The site on the DUF669 domain-containing protein posed a problem of charge and hydration. Its helices and loops were crowded with aspartate and glutamate, interspersed with nonpolar side chains, and a binder covering them had to make up for the water it displaced from those acids. An antibody Fv was varied against this surface. All structures and binding effects described here were computed, and they would need confirmation by experiment.

The target sequence was: MSEENYNWNKFDKAVDVDEIKKDIKDAEDNSGDYPEIPDDTYEVSVAQMELKESKKGDPMLSIRYKIESGEYKGSLIFYNGVMQPNSQYVGLQIHNNDEMLRSLGVFEDDEVEFNGFKDYADLIMDIAEEVSDNDEYHYELEQTTNKKNKDFKDLKILKLLD

The starting Fv was: VH: EVQLVQSGAEVKKPGSSVKVSCKASGGTFRSSRFSWVRQAPGQGLEWMGVIIPFRGTTNYAQKFQGRVTITADESTSTAYMELSSLRSEDTAVYYCARLRRRYNYLDSWGQGTLVTVSS VL: NFMLTQPHSVSESPGKTVTISCTRSSGSIEDYSVQWYQQRPGSAPTTVIYEDKPGHSGVPDRFSGSIDSSSNSASLTISGLKTEDEADYYCQSSESSVPYQVFGGGTKLTVL

In silico complex, binder last:
């Protein structure tokens, strides 16, 4: 089905092309400059946390941890817990995200449960509001390399620091 | 499941203060929220305030601001409510209840503490 | 800031259905959670409904909660009414993320 007379120009009225070009250039200039963070245990805070869509369009728990001490202070560690609704593994994926959310210490373990993605998004937002940029929520975060696929890192909160 | 056990009934004179205790067992005390709700004889439920023990953070109903103090002792898993400058209209059963942060509801209630203010 | 208004009393025969209303004076009732508490004479309240969910595992399926945005009200519905359901019922709601709570005035349910 050809859309020869479809007016793509209508999207140009809704955007600032010069600003978009600037954003693209800024991304290109900054891509690939982050140092690799070695496997270790780090003192971290939560810089950002949300439920968003993955590149494939699946729900994903996204947490940006910021290292607060030591050689890598200020560096970011990313947690990306995808939940694929059509996968036979979605239950395990949700379970792993539940364990991460529980480890943040905001809700009791039995309050962290999946009751649909809208409800899960609200739960994640409530946790994010409590822990983000909050000095009372610093964690000991362990990073290890996945034994089955060395391109992936496994993250585990070991404790909520006093 | 959390169990909340409150201190016993008290008789107080006008102008004095009362401090009611609420010992929690089960659950995680430091991350829980505890509300205080009172009920005068033949009347409805009246929310007084809430505490989060971990942070020591409190919110009080406007009516009680300046007269109520809610505290928590993490080492004993006990919340306290102190009401000062007592009057006869403060005669009530005082309840503690655990406030679940998710959905913002009271899921467990103490047995209640009768406070009688009389001359 | 806002009030929750309940009927003072309702009565109905065993086996019938009763509905207890809870009207919010300001703010849209659909924007906030609504809870229902049951209090039998001489006892502490218990939670029977939070949002549309049972408050505990012992709450019978015949208890349900609902929202009517057009009348800005919530309802507790009890079907298959039993004499053991005779109690005072309170609704409760809040505003925003602040744990500020308001109770309705209470409704005495009589089962005759």

Binder residues are marked heavy or light and numbered sequentially along each chain, and all other residues belong to the target. Each mutant was compared with the parent sequence, meaning the best design up to that point.

The first swap, heavy R101K, altered a CDR-H3 arginine that lay against target V106 and F107, paired with E130, and hydrogen-bonded to the backbone of D126. Its own backbone bonded to E111. Compared with the parent sequence, the mutant was predicted to have reduced affinity and was dropped. No reliable model of the complex emerged. Lysine kept the charge, so the reach and multiple hydrogen-bond donors of arginine probably mattered.

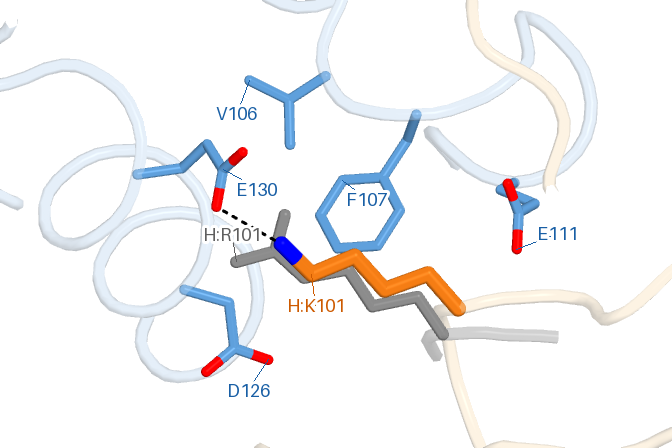
Heavy R101K is shown with the old side chain in gray, the new one in orange, and target V106, F107, E111, D126 and E130 in blue. Only one of the repeated predictions is pictured each time, with dashes for its possible hydrogen bonds; the text counts only contacts that most of the models share.

Heavy F54I and heavy R98N were made together, replacing a CDR-H2 ring that rested on target Y137 and a CDR-H3 arginine that paired with E108. For this mutant, predicted binding deteriorated, and neither swap was kept. Its placement on the target was uncertain, and the cost could have come from losing the ring, the charge or both.

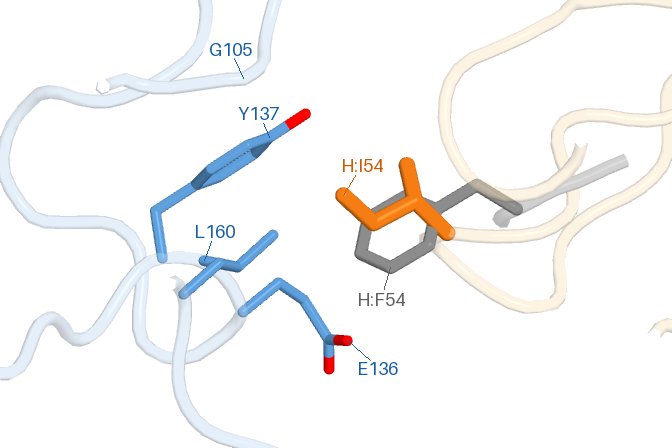
Heavy F54I is shown beside target G105, E136, Y137 and L160.

Heavy S32Y replaced a CDR-H1 serine that hydrogen-bonded to target E108. With this swap, the Fv was expected to bind more avidly, and the mutant became the parent sequence. The tyrosine itself made no steady contact, but heavy S31 settled against E108 and light K53 against N115. Meanwhile, light E51 approached the similarly charged D119, heavy R98 lost its salt bridge to E108, and heavy R101 lost its bond to D126. These mixed changes did not clearly explain the gain.

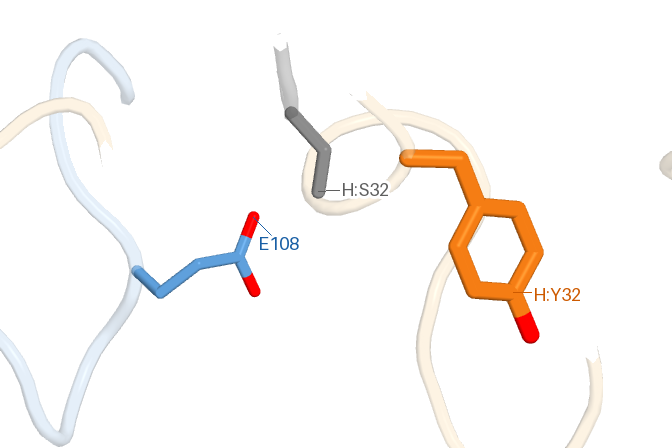
Heavy S32Y is shown beside target E108.

Heavy R102Y changed a CDR-H3 arginine that lay against target F107, E111 and L123, hydrogen-bonded to the backbone of E111 and E113, and formed a salt bridge with D119. The swap was predicted to reduce affinity greatly and was rejected. No dependable bound structure was obtained. A rigid, neutral ring presumably could not replace a flexible cation that reached both backbone and acid.

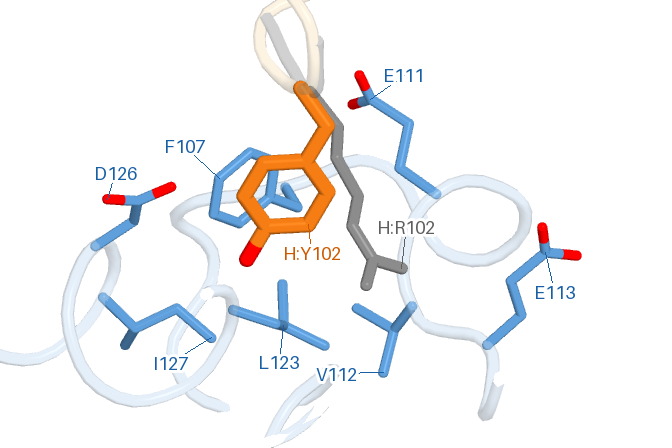
Heavy R102Y is shown among target F107, E111, E113, L123 and D126.

Heavy T28N exchanged a CDR-H1 threonine, which hydrogen-bonded to target E108 in the parent sequence, for asparagine. Computed binding deteriorated sharply, so threonine stayed. The mutant could not be placed with confidence. Asparagine can also donate hydrogen bonds, and this one contact did not account for so large a loss.

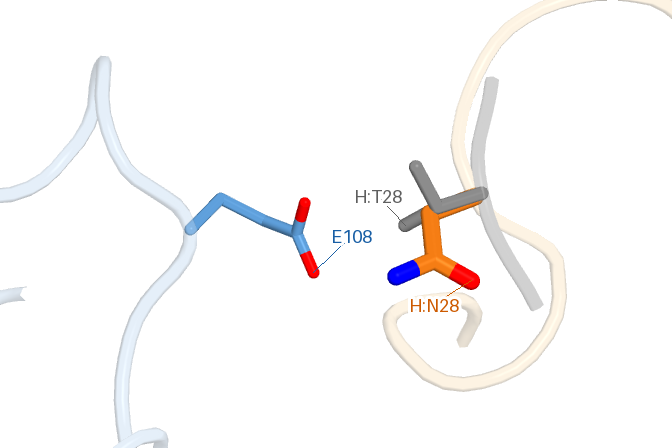
Heavy T28N is shown next to target E108.

Heavy R55F put a nonpolar ring in place of a CDR-H2 arginine that formed a salt bridge with target E130. The Fv was predicted to bind more avidly, and the swap was carried forward. The binder shifted, with heavy F55 lying against G105, V106, Y137 and L160 and heavy F54 reaching L104. Heavy Y32 now touched E108, and heavy R33 bonded to the backbone of V106. Burial of the nonpolar patch probably outweighed the losses, which included the salt bridge, the bond from heavy T28 to E108, and some contact between heavy R102 and E111.

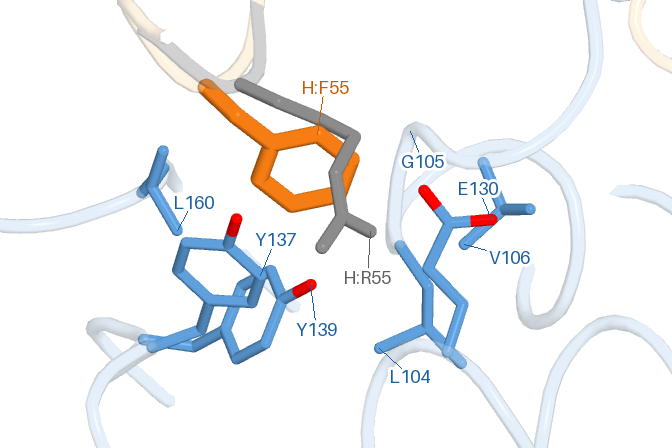
Heavy R55F is shown with target L104, G105, V106, E130, Y137 and L160.

Heavy R33G removed the CDR-H1 side chain that bonded to the backbone of target V106 and paired with E130. Relative to the parent sequence, it was predicted to reduce affinity severely and was discarded. Modelling gave no trustworthy complex. Glycine could supply neither side-chain interaction and may also have loosened the loop.

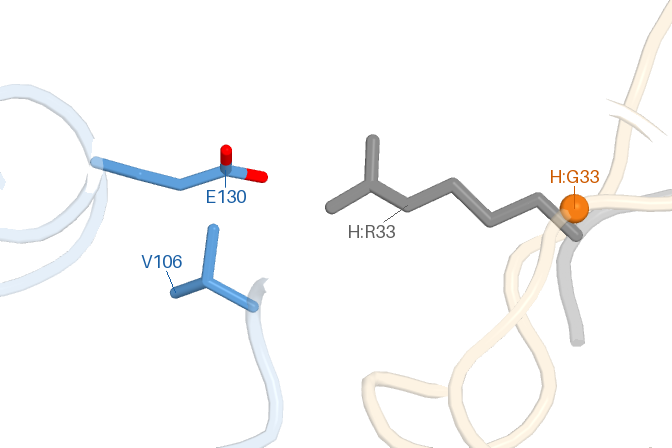
Heavy R33G is shown beside target V106 and E130.

Heavy F55Y added a hydroxyl to the ring that contacted target G105, V106, Y137 and L160. For this mutant, modelled binding deteriorated greatly, and phenylalanine was retained. The Fv moved, and the tyrosine touched and hydrogen-bonded to E130 and Y137. Heavy R102 regained a bond to the backbone of E111, but heavy F54 left L104 and G105, and heavy R100 lost a salt bridge to E108. The hydroxyl's need for a polar partner seemed to draw the loop off the nonpolar patch, at a cost the new hydrogen bonds did not repay.

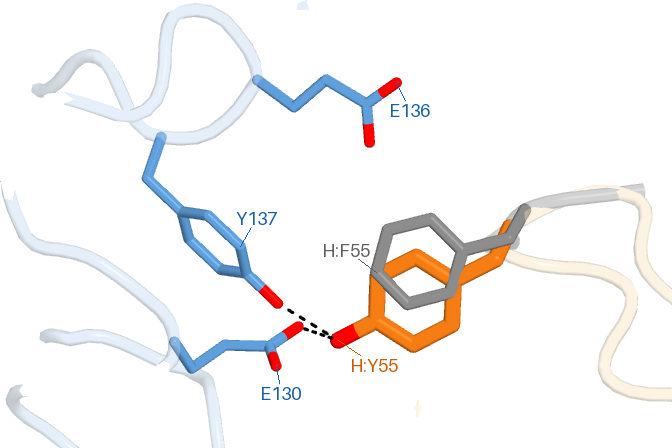
Heavy F55Y is shown with target E130, E136 and Y137.

Heavy F54L replaced the neighbouring ring, which sat against target L104, G105, Y139 and L160. With leucine, the Fv was expected to bind far less avidly, and the parent sequence stood. The new contacts could not be established. The result suggested that hydrophobicity without a broad, flat ring was insufficient here, consistent with the earlier double mutant carrying isoleucine.

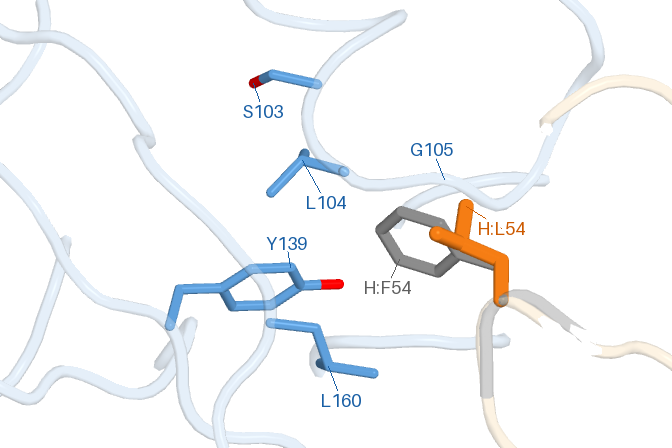
Heavy F54L is shown among target S103, L104, G105, Y139 and L160.

Heavy Y32K and heavy R102K were combined. The tyrosine had touched target E108, while the arginine had paired with D119, rested on L123 and bonded through its backbone to E111. The pair was predicted to reduce affinity greatly and was not kept. No convincing bound arrangement was found, and the loss could not be assigned to either swap. Extra positive charge was apparently not enough, even on this acidic surface.

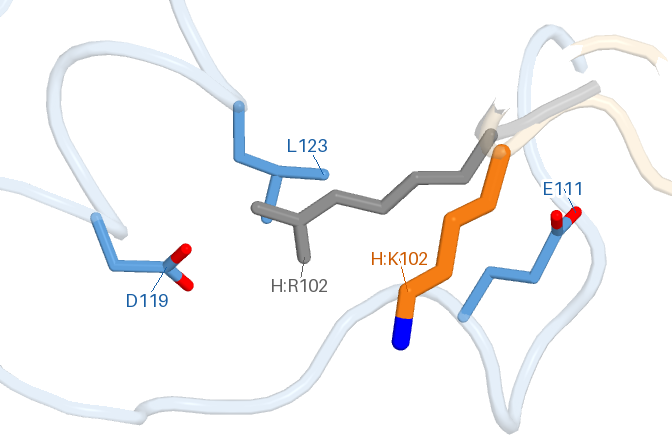
Heavy R102K is shown with target E111, D119 and L123.

Heavy R33Y placed a ring where arginine linked target E130 and the backbone of V106. Predicted binding deteriorated steeply, and arginine remained. The geometry of the complex was unresolved. Since both glycine and tyrosine fared badly, the position probably depended on a charged hydrogen-bond donor rather than on bulk alone.

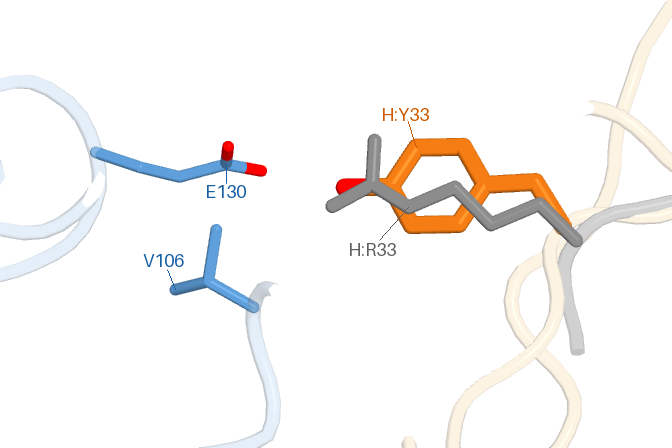
Heavy R33Y is shown next to target V106 and E130.

Heavy S31P altered a CDR-H1 serine that only grazed target E108. The Fv was computed to bind much less avidly, and the swap was set aside. No reliable structure resulted, and so faint a contact could hardly explain the loss. Proline may have distorted the backbone leading into heavy Y32 and heavy R33.

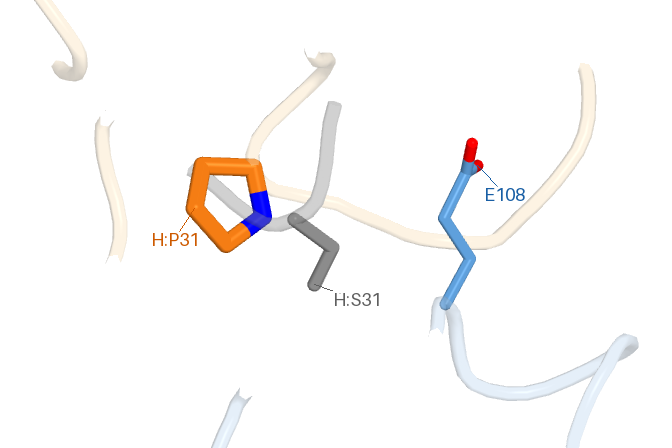
Heavy S31P is shown near target E108.

Heavy T57K and heavy R98K were introduced together. The CDR-H2 threonine had only brushed target Y137, and the arginine was again paired with E108. Compared with the parent sequence, the swaps were predicted to enhance affinity greatly, and both were adopted. Heavy K57 formed a salt bridge with E136 and lay against Y137, while heavy K98 preserved the bridge to E108. The added ion pair beside the nonpolar patch offered a plausible explanation, although neither swap was tested alone.

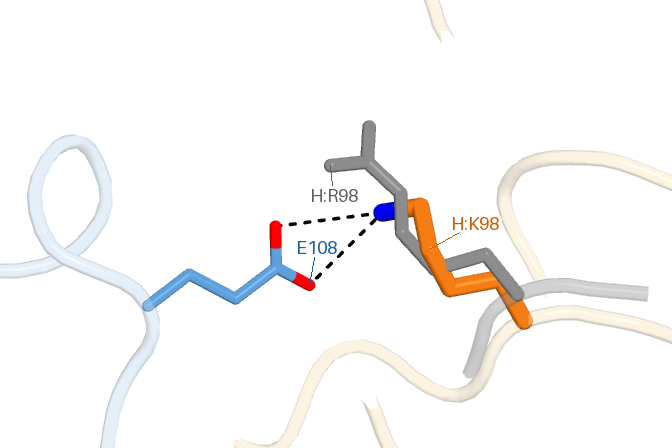
Heavy R98K is shown with target E108.

Heavy S31K put a long cation in place of the serine that made marginal contact with target E108. For this mutant, computed binding deteriorated, and serine was kept. The lysine paired with D109. Heavy F54 gained L161 and D162 but lost L104 and G105, while heavy F55 gained E136 and lost G105. The new salt bridge probably came at the expense of seating the two rings.

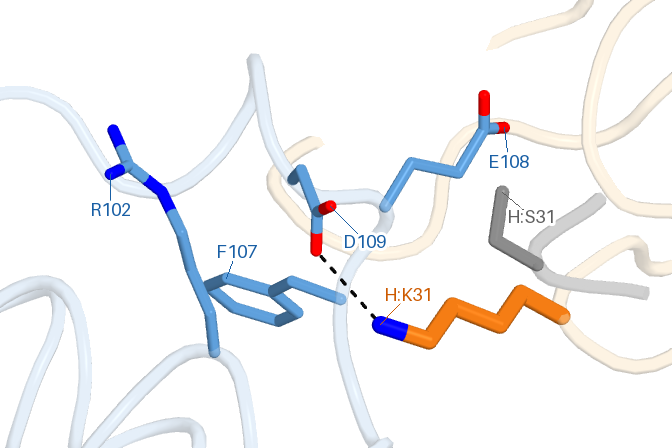
Heavy S31K is shown with the target's R102, F107, E108 and D109.

Heavy K98R was paired with light E30G. The lysine had formed a salt bridge with target E108, whereas the CDR-L1 glutamate had no persistent target contact. With these swaps, the Fv was expected to bind less avidly, and neither was retained. Heavy R98 still paired with E108, light G30 made no steady contact, and heavy R102 gained contact with E111. The contacts did not explain the decline, and the two effects could not be separated.

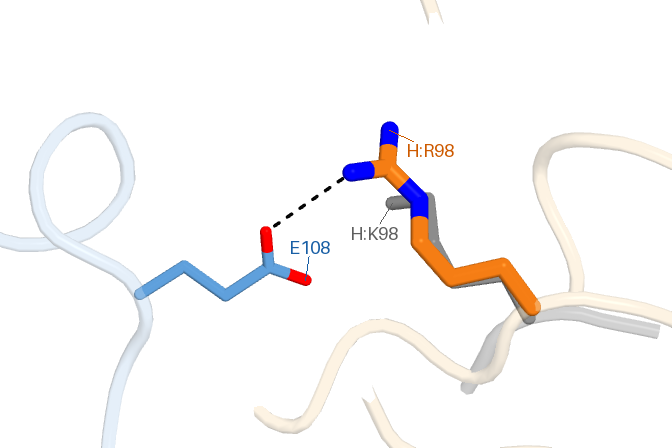
Heavy K98R is shown beside target E108.

The best design overall carried the heavy swaps S32Y, R55F, T57K and R98K, with the light chain unchanged. It was predicted to bind far better than the starting Fv, and its interface was modelled with confidence.

Its sequence was: VH: EVQLVQSGAEVKKPGSSVKVSCKASGGTFRSYRFSWVRQAPGQGLEWMGVIIPFFGKTNYAQKFQGRVTITADESTSTAYMELSSLRSEDTAVYYCAKLRRRYNYLDSWGQGTLVTVSS VL: NFMLTQPHSVSESPGKTVTISCTRSSGSIEDYSVQWYQQRPGSAPTTVIYEDKPGHSGVPDRFSGSIDSSSNSASLTISGLKTEDEADYYCQSSESSVPYQVFGGGTKLTVL

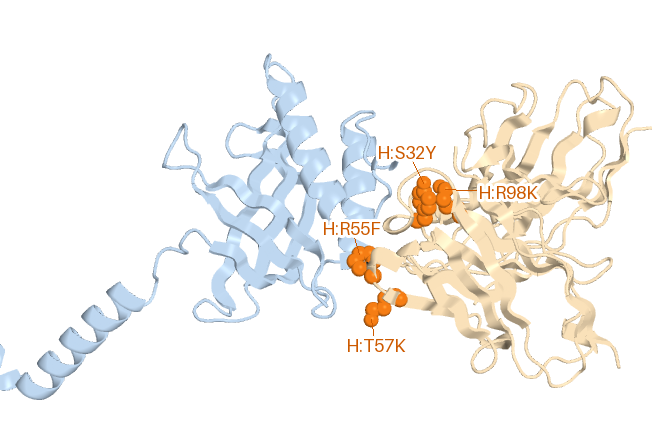
The whole final complex is shown with the target in pale blue, the binder in pale orange, and side chains that differ from the start as orange spheres.

Taken together, the predictions favored a heavy-chain interface that combined two nonpolar rings with well-placed cations. Phenylalanines at heavy 54 and 55 suited the patch formed by target L104, G105, V106, Y137 and L160. Arginine was favored at heavy 33, 101 and 102, where it joined a salt bridge to E130 or D119 with hydrogen bonding to the target backbone. Heavy R100, which was never varied, engaged E108, D110 and E111. Lysines at heavy 57 and 98, favored as a pair, met E136 and E108, while CDR-H1 fared best with heavy T28, S31 and Y32. The predictions argued against a hydroxyl on the heavy 55 ring, an aliphatic residue at heavy 54, proline at heavy 31, replacement of the backbone-binding arginines, and added charge that unseated the rings.